# Fitting an antibody Fv to a bacterial SH3 domain-containing protein

The site on this SH3 domain-containing protein from Gammaproteobacteria mixes exposed hydrophobic side chains with charges of both signs. A binder has to cover the greasy parts without burying a charge that has no partner.

Target sequence: MRPFTELPVTGNVKTLMSVYARKESPSIFSPVARELFVGSQVVVQGAVVGDAVEGNAHWYRIDEDTYIWAGACTQLDPYPAFPENTRTNWMAVVFDVR

Starting Fv: VH: QVQLQQSGPGLVKPSGTLSLTCAVSGASITDEAIVSWVRQSPGRGLEWIGGIDQDGDTYYSPSLKSRVTMSVDQPKNQFSLHLTSVTAADTAVYYCARFDQSNAYWGQGTLVTVSS VL: DIQLTQSPSSLSVSVGDRVTITCRASQAFGPSLAWYQQKPGKAPKLLLYAASKLQSGVPSRFSGSGSGTDFTLTISSLQPEDFATYYCQHEGLAWFFGGGTKVEIK

This is the structural model for those sequences.
């Protein structure tokens, strides 16, 4: 069982910028598993609270053990009810991908 | 090496359509890259018009979105800009560009003049 | 939309001067910021990407720093070929440019 609370969600997001996928925990101090290029499609498998980046502590789990900061991604619809319910995000940068 | 070559008319009548094409050599448009059109006019700096990602999704500047269409011709490895209902305010040098993980490549620029 | 505000809009400087140009974003977007140099009649040339990473072939006198909303381009000792206009740019799905900084000979 993971040492942090996760909300089970599924969905697809696209990266709005290059973002590091962090191994083992949703933290900017966790080892980098890989870098995702801007515009990458990503399957979200869980929503967790992790390290705050610019006041936004929302992270997505994207595979068994890998996390990305949600502020670098398009939003899931509906937006997950993260345990600490922080509303800081990149809403002004979201673009229609149709 | 990667090169971007622009083509298209440099003179467009008011209320007409500005049409430009960018041919890419040395790399595929769809290979982990963003391609864009940017313009530059006197009294304004560089202005992003729109872009296309590797999935073929298009993104347009909010100020131009109602008048702009961009497309990719994958067999020719080219992408195009169409801007409708042009006015004198659309007179500018138009650039195509390609950004990958660590490089940006720009076309040579095309001065497009909107004049009767 | 992200707005990028560059300061100053122009500089009058001498060869050998240290030049500092700032770019301030209206919203935080991490280190996804590029710096371009443009000379008259030429397309922009990428100098730095990801806020601080130097493009291949760019002299080491160019450096960049910053994250969040505040970014800086520094030329440690200006050379004659560095007189140009400099632009910051957000390097995401959408591209947003700063207004430019013209670096001119004093």
């Amino acid at each position: 069982m993971r040492p942090f609370t996760e909300l089970p969600v599924t969905g697809n997001v696209k990266t709005l910028m290059s973002v590091y996928a962090r191994k083992e925990s949703p933290s900017i101090f966790s080892p980098v598993a890989r870098e995702l290029f801007v515009g990458s499609q990503v399957v979200v498998q869980g929503a967790v609270v992790g390290d705050a980046v610019e006041g936004n502590a929302h992270w997505y789990r994207i595979d068994e053990d890998t996390y990305i900061w949600a502020g670098a991604c398009t939003q899931l619809d509906p937006y997950p009810a993260f345990p600490e319910n922080t509303r800081t995000n990149w809403m002004a940068v979201v673009f229609d991908v149709r | 090496q990667v090169q971007l070559q622009q083509s298209g008319p440099g003179l467009v009548k008011p209320s007409g359509t500005l049409s430009l094409t960018c041919a890419v050599s040395g790399a595929s448009i769809t290979d982990e890259a963003i391609v864009s059109w940017v313009r530059q006019s006197p009294g304004r700096g560089l202005e992003w018009i729109g872009g296309i990602d590797q999935d073929g999704d298009t993104y347009y500047s909010p100020s131009l979105k109602s008048r702009v269409t961009m497309s990719v011709d994958q067999p020719k490895n080219q992408f195009s800009l169409h801007l409708t209902s042009v006015t004198a305010a659309d007179t500018a040098v138009y650039y195509c560009a390609r950004f990958d993980q660590s490089n940006a490549y720009w076309g040579q620029g095309t001065l497009v003049t909107v004049s009767s | 939309d992200i707005q990028l505000t560059q300061s100053p809009s122009s500089l009058s400087v001498s060869v050998g001067d240290r030049v500092t140009i700032t770019c301030r974003a209206s919203q935080a977007f991490g280190p996804s910021l590029a710096w371009y140099q443009q000379k008259p009649g030429k397309a922009p040339k990428l100098l730095l990407y990801a806020a601080s990473k130097l493009q291949s072939g760019v002299p080491s006198r160019f450096s960049g720093s910053g994250s969040g909303t505040d970014f800086t381009l520094t030329i440690s000792s200006l050379q004659p070929e560095d007189f140009a206009t400099y632009y910051c740019q957000h390097e995401g799905l959408a591209w947003f440019f700063g207004g430019g900084t013209k670096v001119e000979i004093k």

Nothing here is measured: every structure and outcome comes from computer prediction. H: and L: mark the heavy and light chains, unprefixed residues belong to the target, and numbering is sequential along each chain.

Initially, H:D53, H:D55 and H:D57 form salt bridges with K14, while H:Y59 hydrogen-bonds to it. H:F99 and H:Q101 rest on F37, H:I34 on V38, L:L93 on L16 and V38, and L:A28 on E54. Each mutant is compared with the parent sequence, meaning the best design so far.

## Mutant 1

Given H:Q101R + L:S32N + L:L93I, the mutant is expected to bind better than the parent sequence. H:R101, in CDR-H3, keeps the F37 contact and adds a hydrogen bond to the E35 backbone. L:N32 lies against M17, which serine only grazed, and L:I93 preserves leucine's packing and backbone hydrogen bond to L16. H:Q54 gains a bond to the V38 backbone, while H:Y59 loses its bond to K14. The longer side chains at H:101 and L:32 plausibly help, though neither is tested alone. All three replacements carry forward.

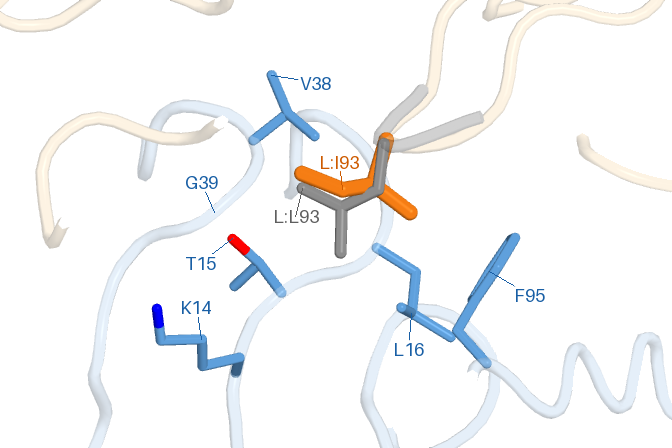
L:L93I beside K14, L16 and V38, with the old side chain gray, the new one orange and target residues blue. In every panel, a dashed line is a polar contact in that particular model; some don't hold up in repeat predictions, and the text doesn't count them.

## Mutant 2

With L:G30S + L:G92P, predicted binding weakens. Neither glycine makes much contact, and the mutant has no reliable docked structure to inspect. Proline restricts the backbone and could distort CDR-L3 near L16, but that is conjecture. The parent sequence stays.

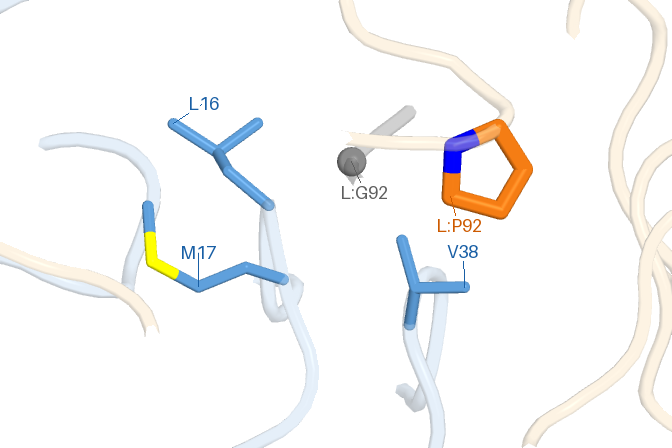
L:G92P overlaid on the parent pose near L16, M17 and V38.

## Mutant 3

If you make L:F29I + L:G30L, modelled binding goes up sharply. The Fv docks differently, with L:I29 against E54, whereas the phenylalanine lay on M17. L:L30 reaches V53 and W69, where glycine had no lasting contact. Covering that hydrophobic patch with CDR-L1 is a likely benefit, although the two replacements and the new pose cannot be separated. This becomes the parent sequence.

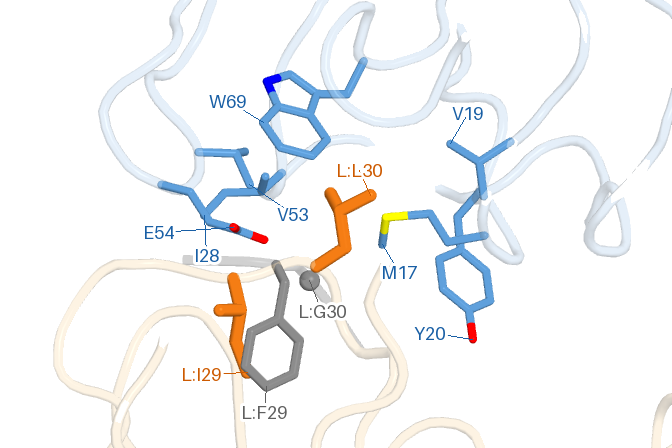
L:F29I + L:G30L near M17, V53, E54 and W69, with the old binder overlaid on the new pose.

## Mutant 4

Checked in silico, H:D55Y + H:R101H looks like a wash. H:Y55 trades the K14 salt bridge for contact with G39, and H:H101 sits on F37 as arginine does. H:Q54 bonds to the V38 backbone, while L:N32 leaves Y20. H:D55 seems dispensable, perhaps because its neighboring aspartates remain. The parent sequence is kept.

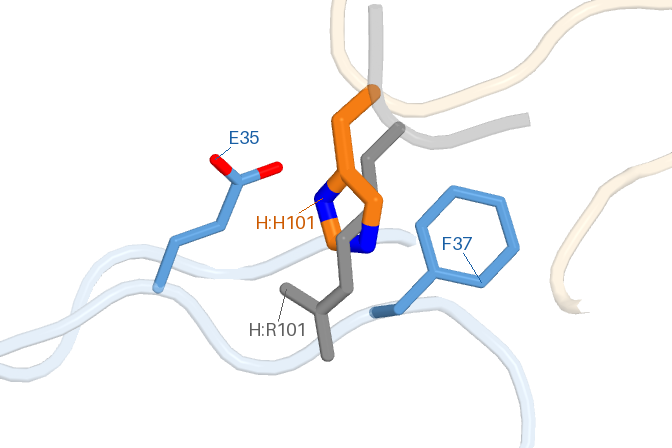
H:R101H next to E35 and F37.

## Mutant 5

Carrying L:A28L + L:A50M + L:G92W, the Fv is predicted to bind much less readily. L:L28 keeps its backbone bond to E54 and adds I28, L:M50 stays on Y20, and L:W92 reaches M17, W90 and F95. L:I93 gains a backbone bond to L16 but loses M17, and L:N32 loses Y20. The extra bulk may disturb the existing fit, but these contacts do not explain so large a drop. None is retained.

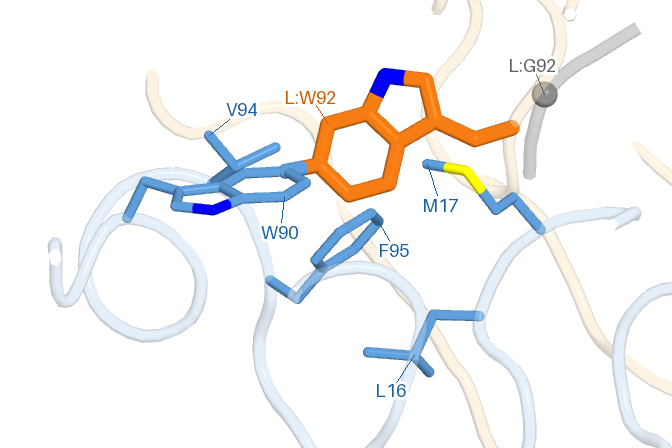
L:G92W among L16, M17, W90 and F95.

## Mutant 6

Computed binding, given H:I34M + L:A50Y, stays about level. Methionine covers V38 as isoleucine does, and L:Y50 extends from Y20 to E35. H:Q54 bonds to the G39 backbone, but H:E32 leaves F37 and L:N32 leaves Y20. Gains and losses apparently cancel, and the parent sequence stands.

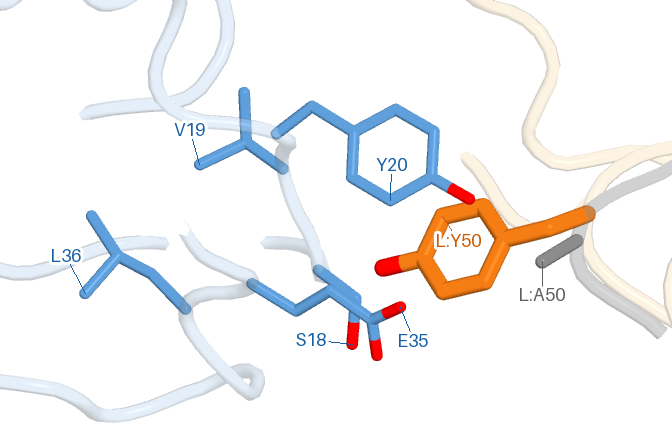
L:A50Y beside Y20 and E35.

## Mutant 7

Given H:D57E + H:R101S + L:G92P, expected binding falls far short of the parent sequence. No dependable pose emerges. Glutamate lengthens a partner of K14, serine may be too short to cover F37, and proline again constrains CDR-L3. Any could be responsible, and all are dropped.

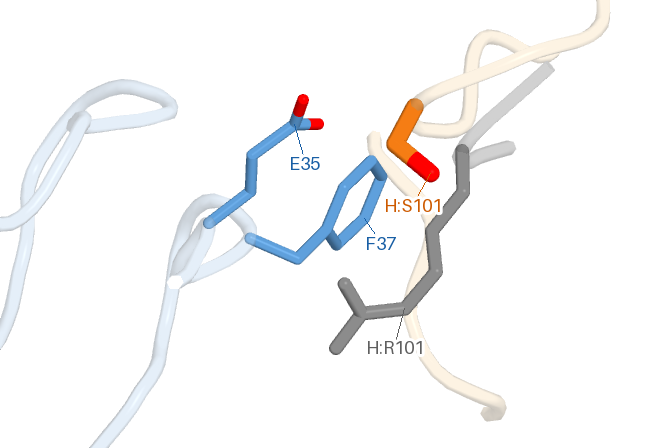
H:R101S overlaid on the parent pose near E35 and F37.

## Mutant 8

With H:A33R + H:D53E + H:Q54Y, predicted binding weakens greatly. H:E53 still pairs with K14, but H:D57 no longer does. H:R33 only brushes V38, and H:Y54 loses glutamine's light touch on V38 and G39. H:E32 and H:I34 come off F37 and V38, although L:L30 picks up M17. Keeping the charge is apparently not enough when larger side chains unsettle these heavy-chain loops. The parent sequence is unchanged.

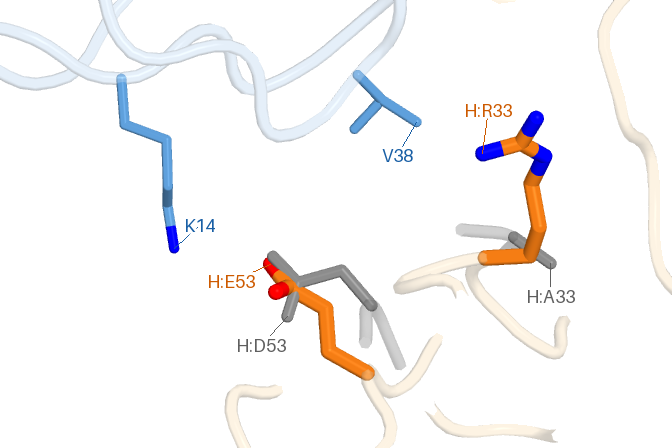
H:D53E + H:A33R near K14 and V38, with the old binder overlaid on the new pose.

## Mutant 9

If you make H:D53N + L:G92R, modelled binding goes down steeply. The model cannot place this mutant with confidence. Asparagine removes a charge that pairs with K14, and arginine puts a large cation near hydrophobic L16 and M17. Either might be costly, and neither is kept.

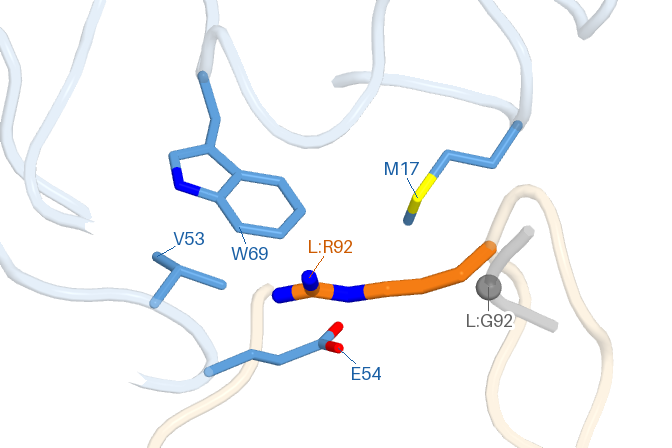
L:G92R overlaid on the parent pose near M17, V53, E54 and W69.

## Mutant 10

In silico, H:E32L + L:N32D + L:K53Q looks like a major downgrade. H:L32 stays on F37, and L:L30 gains M17 and V19. L:D32 lies against M17 and S18 but loses Y20 and asparagine's hydrogen bond to the S18 backbone, while L:Q53 gives up the salt bridge to E35. Aspartate lacks an amide donor and is costly to bury, making it a plausible, unproven culprit. The parent sequence remains.

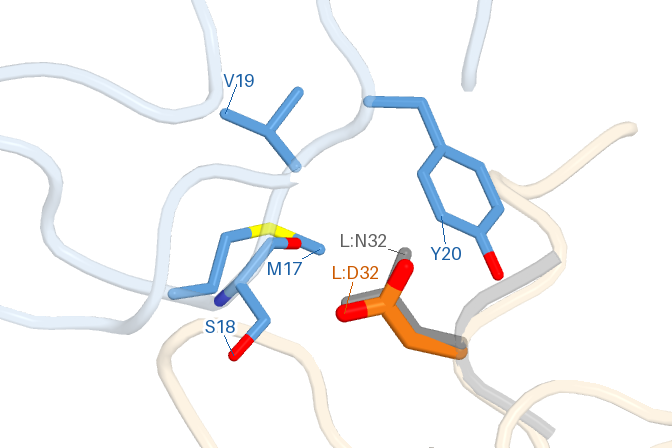
L:N32D beside M17, S18 and Y20.

## Mutant 11

Bearing H:I34Y + H:F99Y + L:I93Y, the Fv is expected to bind far less readily. Both heavy-chain tyrosines touch F37 and V38, broadening contact there. L:Y93 packs against L16 and bonds to its backbone but loses M17. L:N32 also leaves M17, H:E32 leaves F37, and L:I2 leaves E54. The added rings may push neighboring residues off the target. The mutant is discarded.

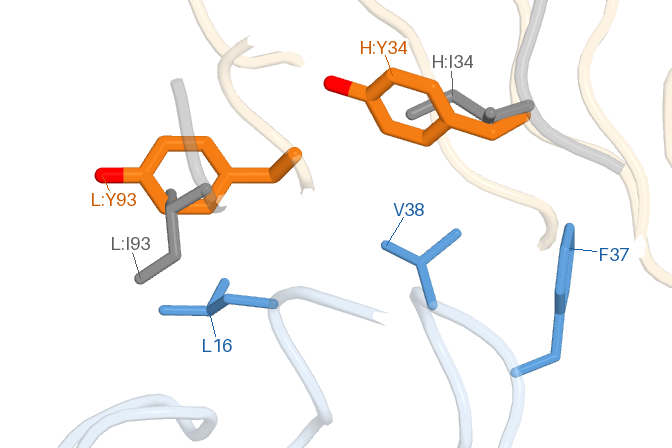
L:I93Y + H:I34Y near L16, F37 and V38, with the old binder overlaid on the new pose.

## Mutant 12

Computed binding, given H:Y59W + L:P31A + L:G92S, drops. H:W59 adds K14 to tyrosine's L16 contact, L:A31 loses proline's contact with Y20, and L:S92 remains marginal. The pose shifts: H:Q54 and H:F99 engage the F37–G39 stretch, while L:I2, L:Q27 and L:A28 lose contacts with E54. The light-chain losses seem to outweigh the heavy-chain gains, so the parent sequence stays.

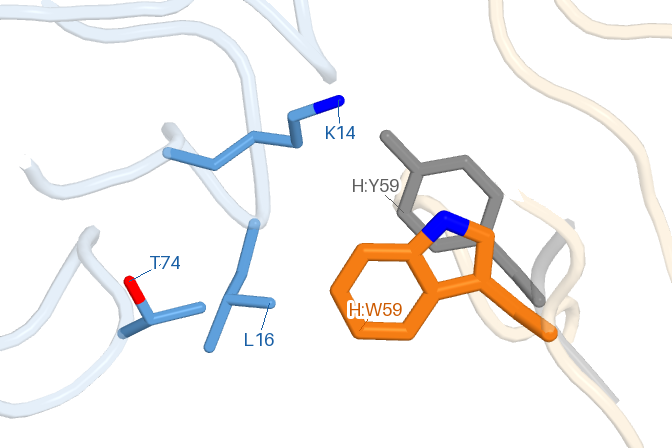
H:Y59W near K14 and L16, with the old binder overlaid on the new pose.

## Mutant 13

Given H:D53I + H:Y59G + L:L30F, the mutant is expected to bind far worse than the parent sequence. Its docking is too uncertain to read. The replacements remove a charge facing K14, strip a ring from beside L16, and enlarge the side chain on V53 and W69. Blame cannot be assigned, and none carries forward.

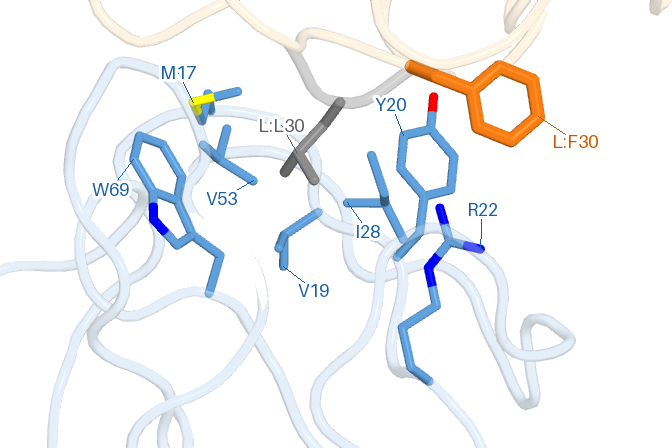
L:L30F overlaid on the parent pose near M17, V53 and W69.

## Mutant 14

With H:F99R + L:P31T + L:K53F, predicted binding improves. The new side chains hardly engage the target: H:R99 skims F37 as phenylalanine did, L:T31 leaves Y20, and L:F53 forfeits the E35 salt bridge. In the shifted pose, however, H:R101 pairs with E35 and L:A28 settles against E54 and W69. H:Y59 loses L16, and L:I2 and L:Q27 lose E54. The benefit looks indirect, possibly because E35 now meets an arginine that also covers F37. This is the new parent sequence.

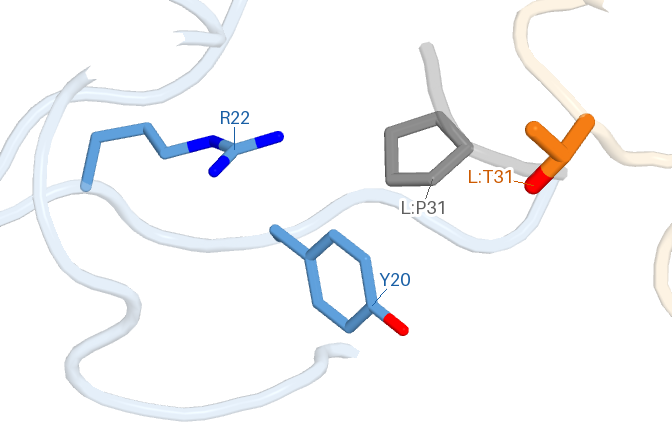
L:P31T near Y20 and R22.

## Mutant 15

If you make H:A33V + H:Y59H + H:R101N, modelled binding goes down heavily. No trustworthy pose results. H:A33 and H:Y59 are peripheral in the parent sequence, whereas H:R101 engages E35 and F37. Short, neutral asparagine is therefore the likeliest suspect, though it is not isolated. The parent sequence is retained.

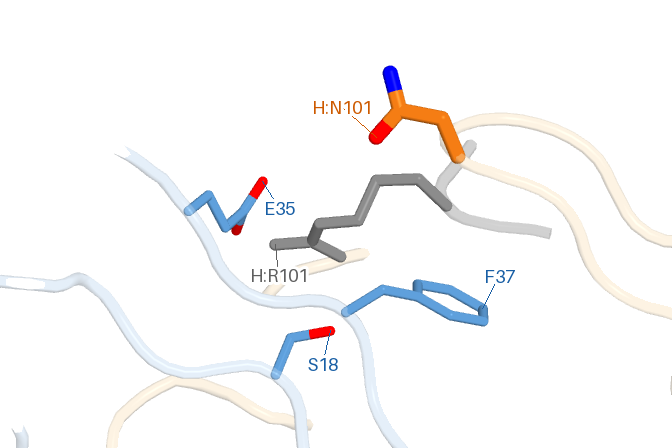
H:R101N overlaid on the parent pose near E35 and F37.

## What this target wants

The best design is mutant 14, which combines the replacements of mutants 1, 3 and 14. It has a confidently modelled interface and is predicted to bind far better than the start.

Final Fv: VH: QVQLQQSGPGLVKPSGTLSLTCAVSGASITDEAIVSWVRQSPGRGLEWIGGIDQDGDTYYSPSLKSRVTMSVDQPKNQFSLHLTSVTAADTAVYYCARRDRSNAYWGQGTLVTVSS VL: DIQLTQSPSSLSVSVGDRVTITCRASQAILTNLAWYQQKPGKAPKLLLYAASFLQSGVPSRFSGSGSGTDFTLTISSLQPEDFATYYCQHEGIAWFFGGGTKVEIK

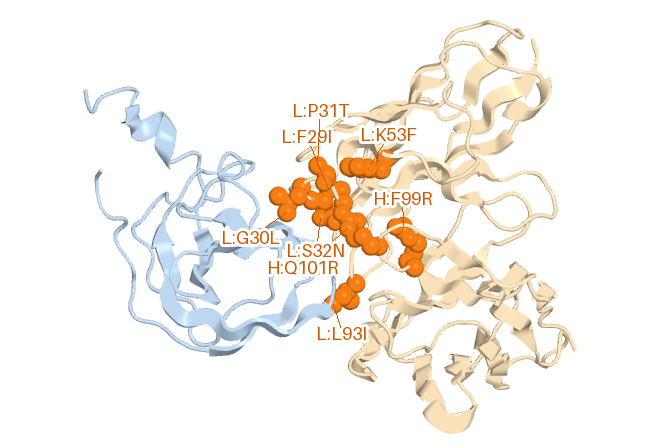
The final complex, with the target pale blue, the binder pale orange and side chains that differ from the start as orange spheres.

The predictions favor aspartates facing K14, especially H:D53 and H:D57; H:D55 appears more negotiable. Around F37 and V38, they favor isoleucine or methionine at H:34 and arginine at H:101, which also pairs with E35. Histidine is tolerated there in the earlier pose.

On the light chain, they favor aliphatic side chains: L:I29 on M17, L:L30 on M17, V19 and W69, and L:I93 on L16 and V38. L:N32 supplies a neutral amide that bonds to the S18 backbone.

Avoid replacing H:D53 or L:G92, since every mutant that does so is predicted to bind worse. Be wary too of short polar residues at H:101, an acid at L:32, and several bulky additions at once. Because the replacements always come in groups, these single-position preferences remain inferences.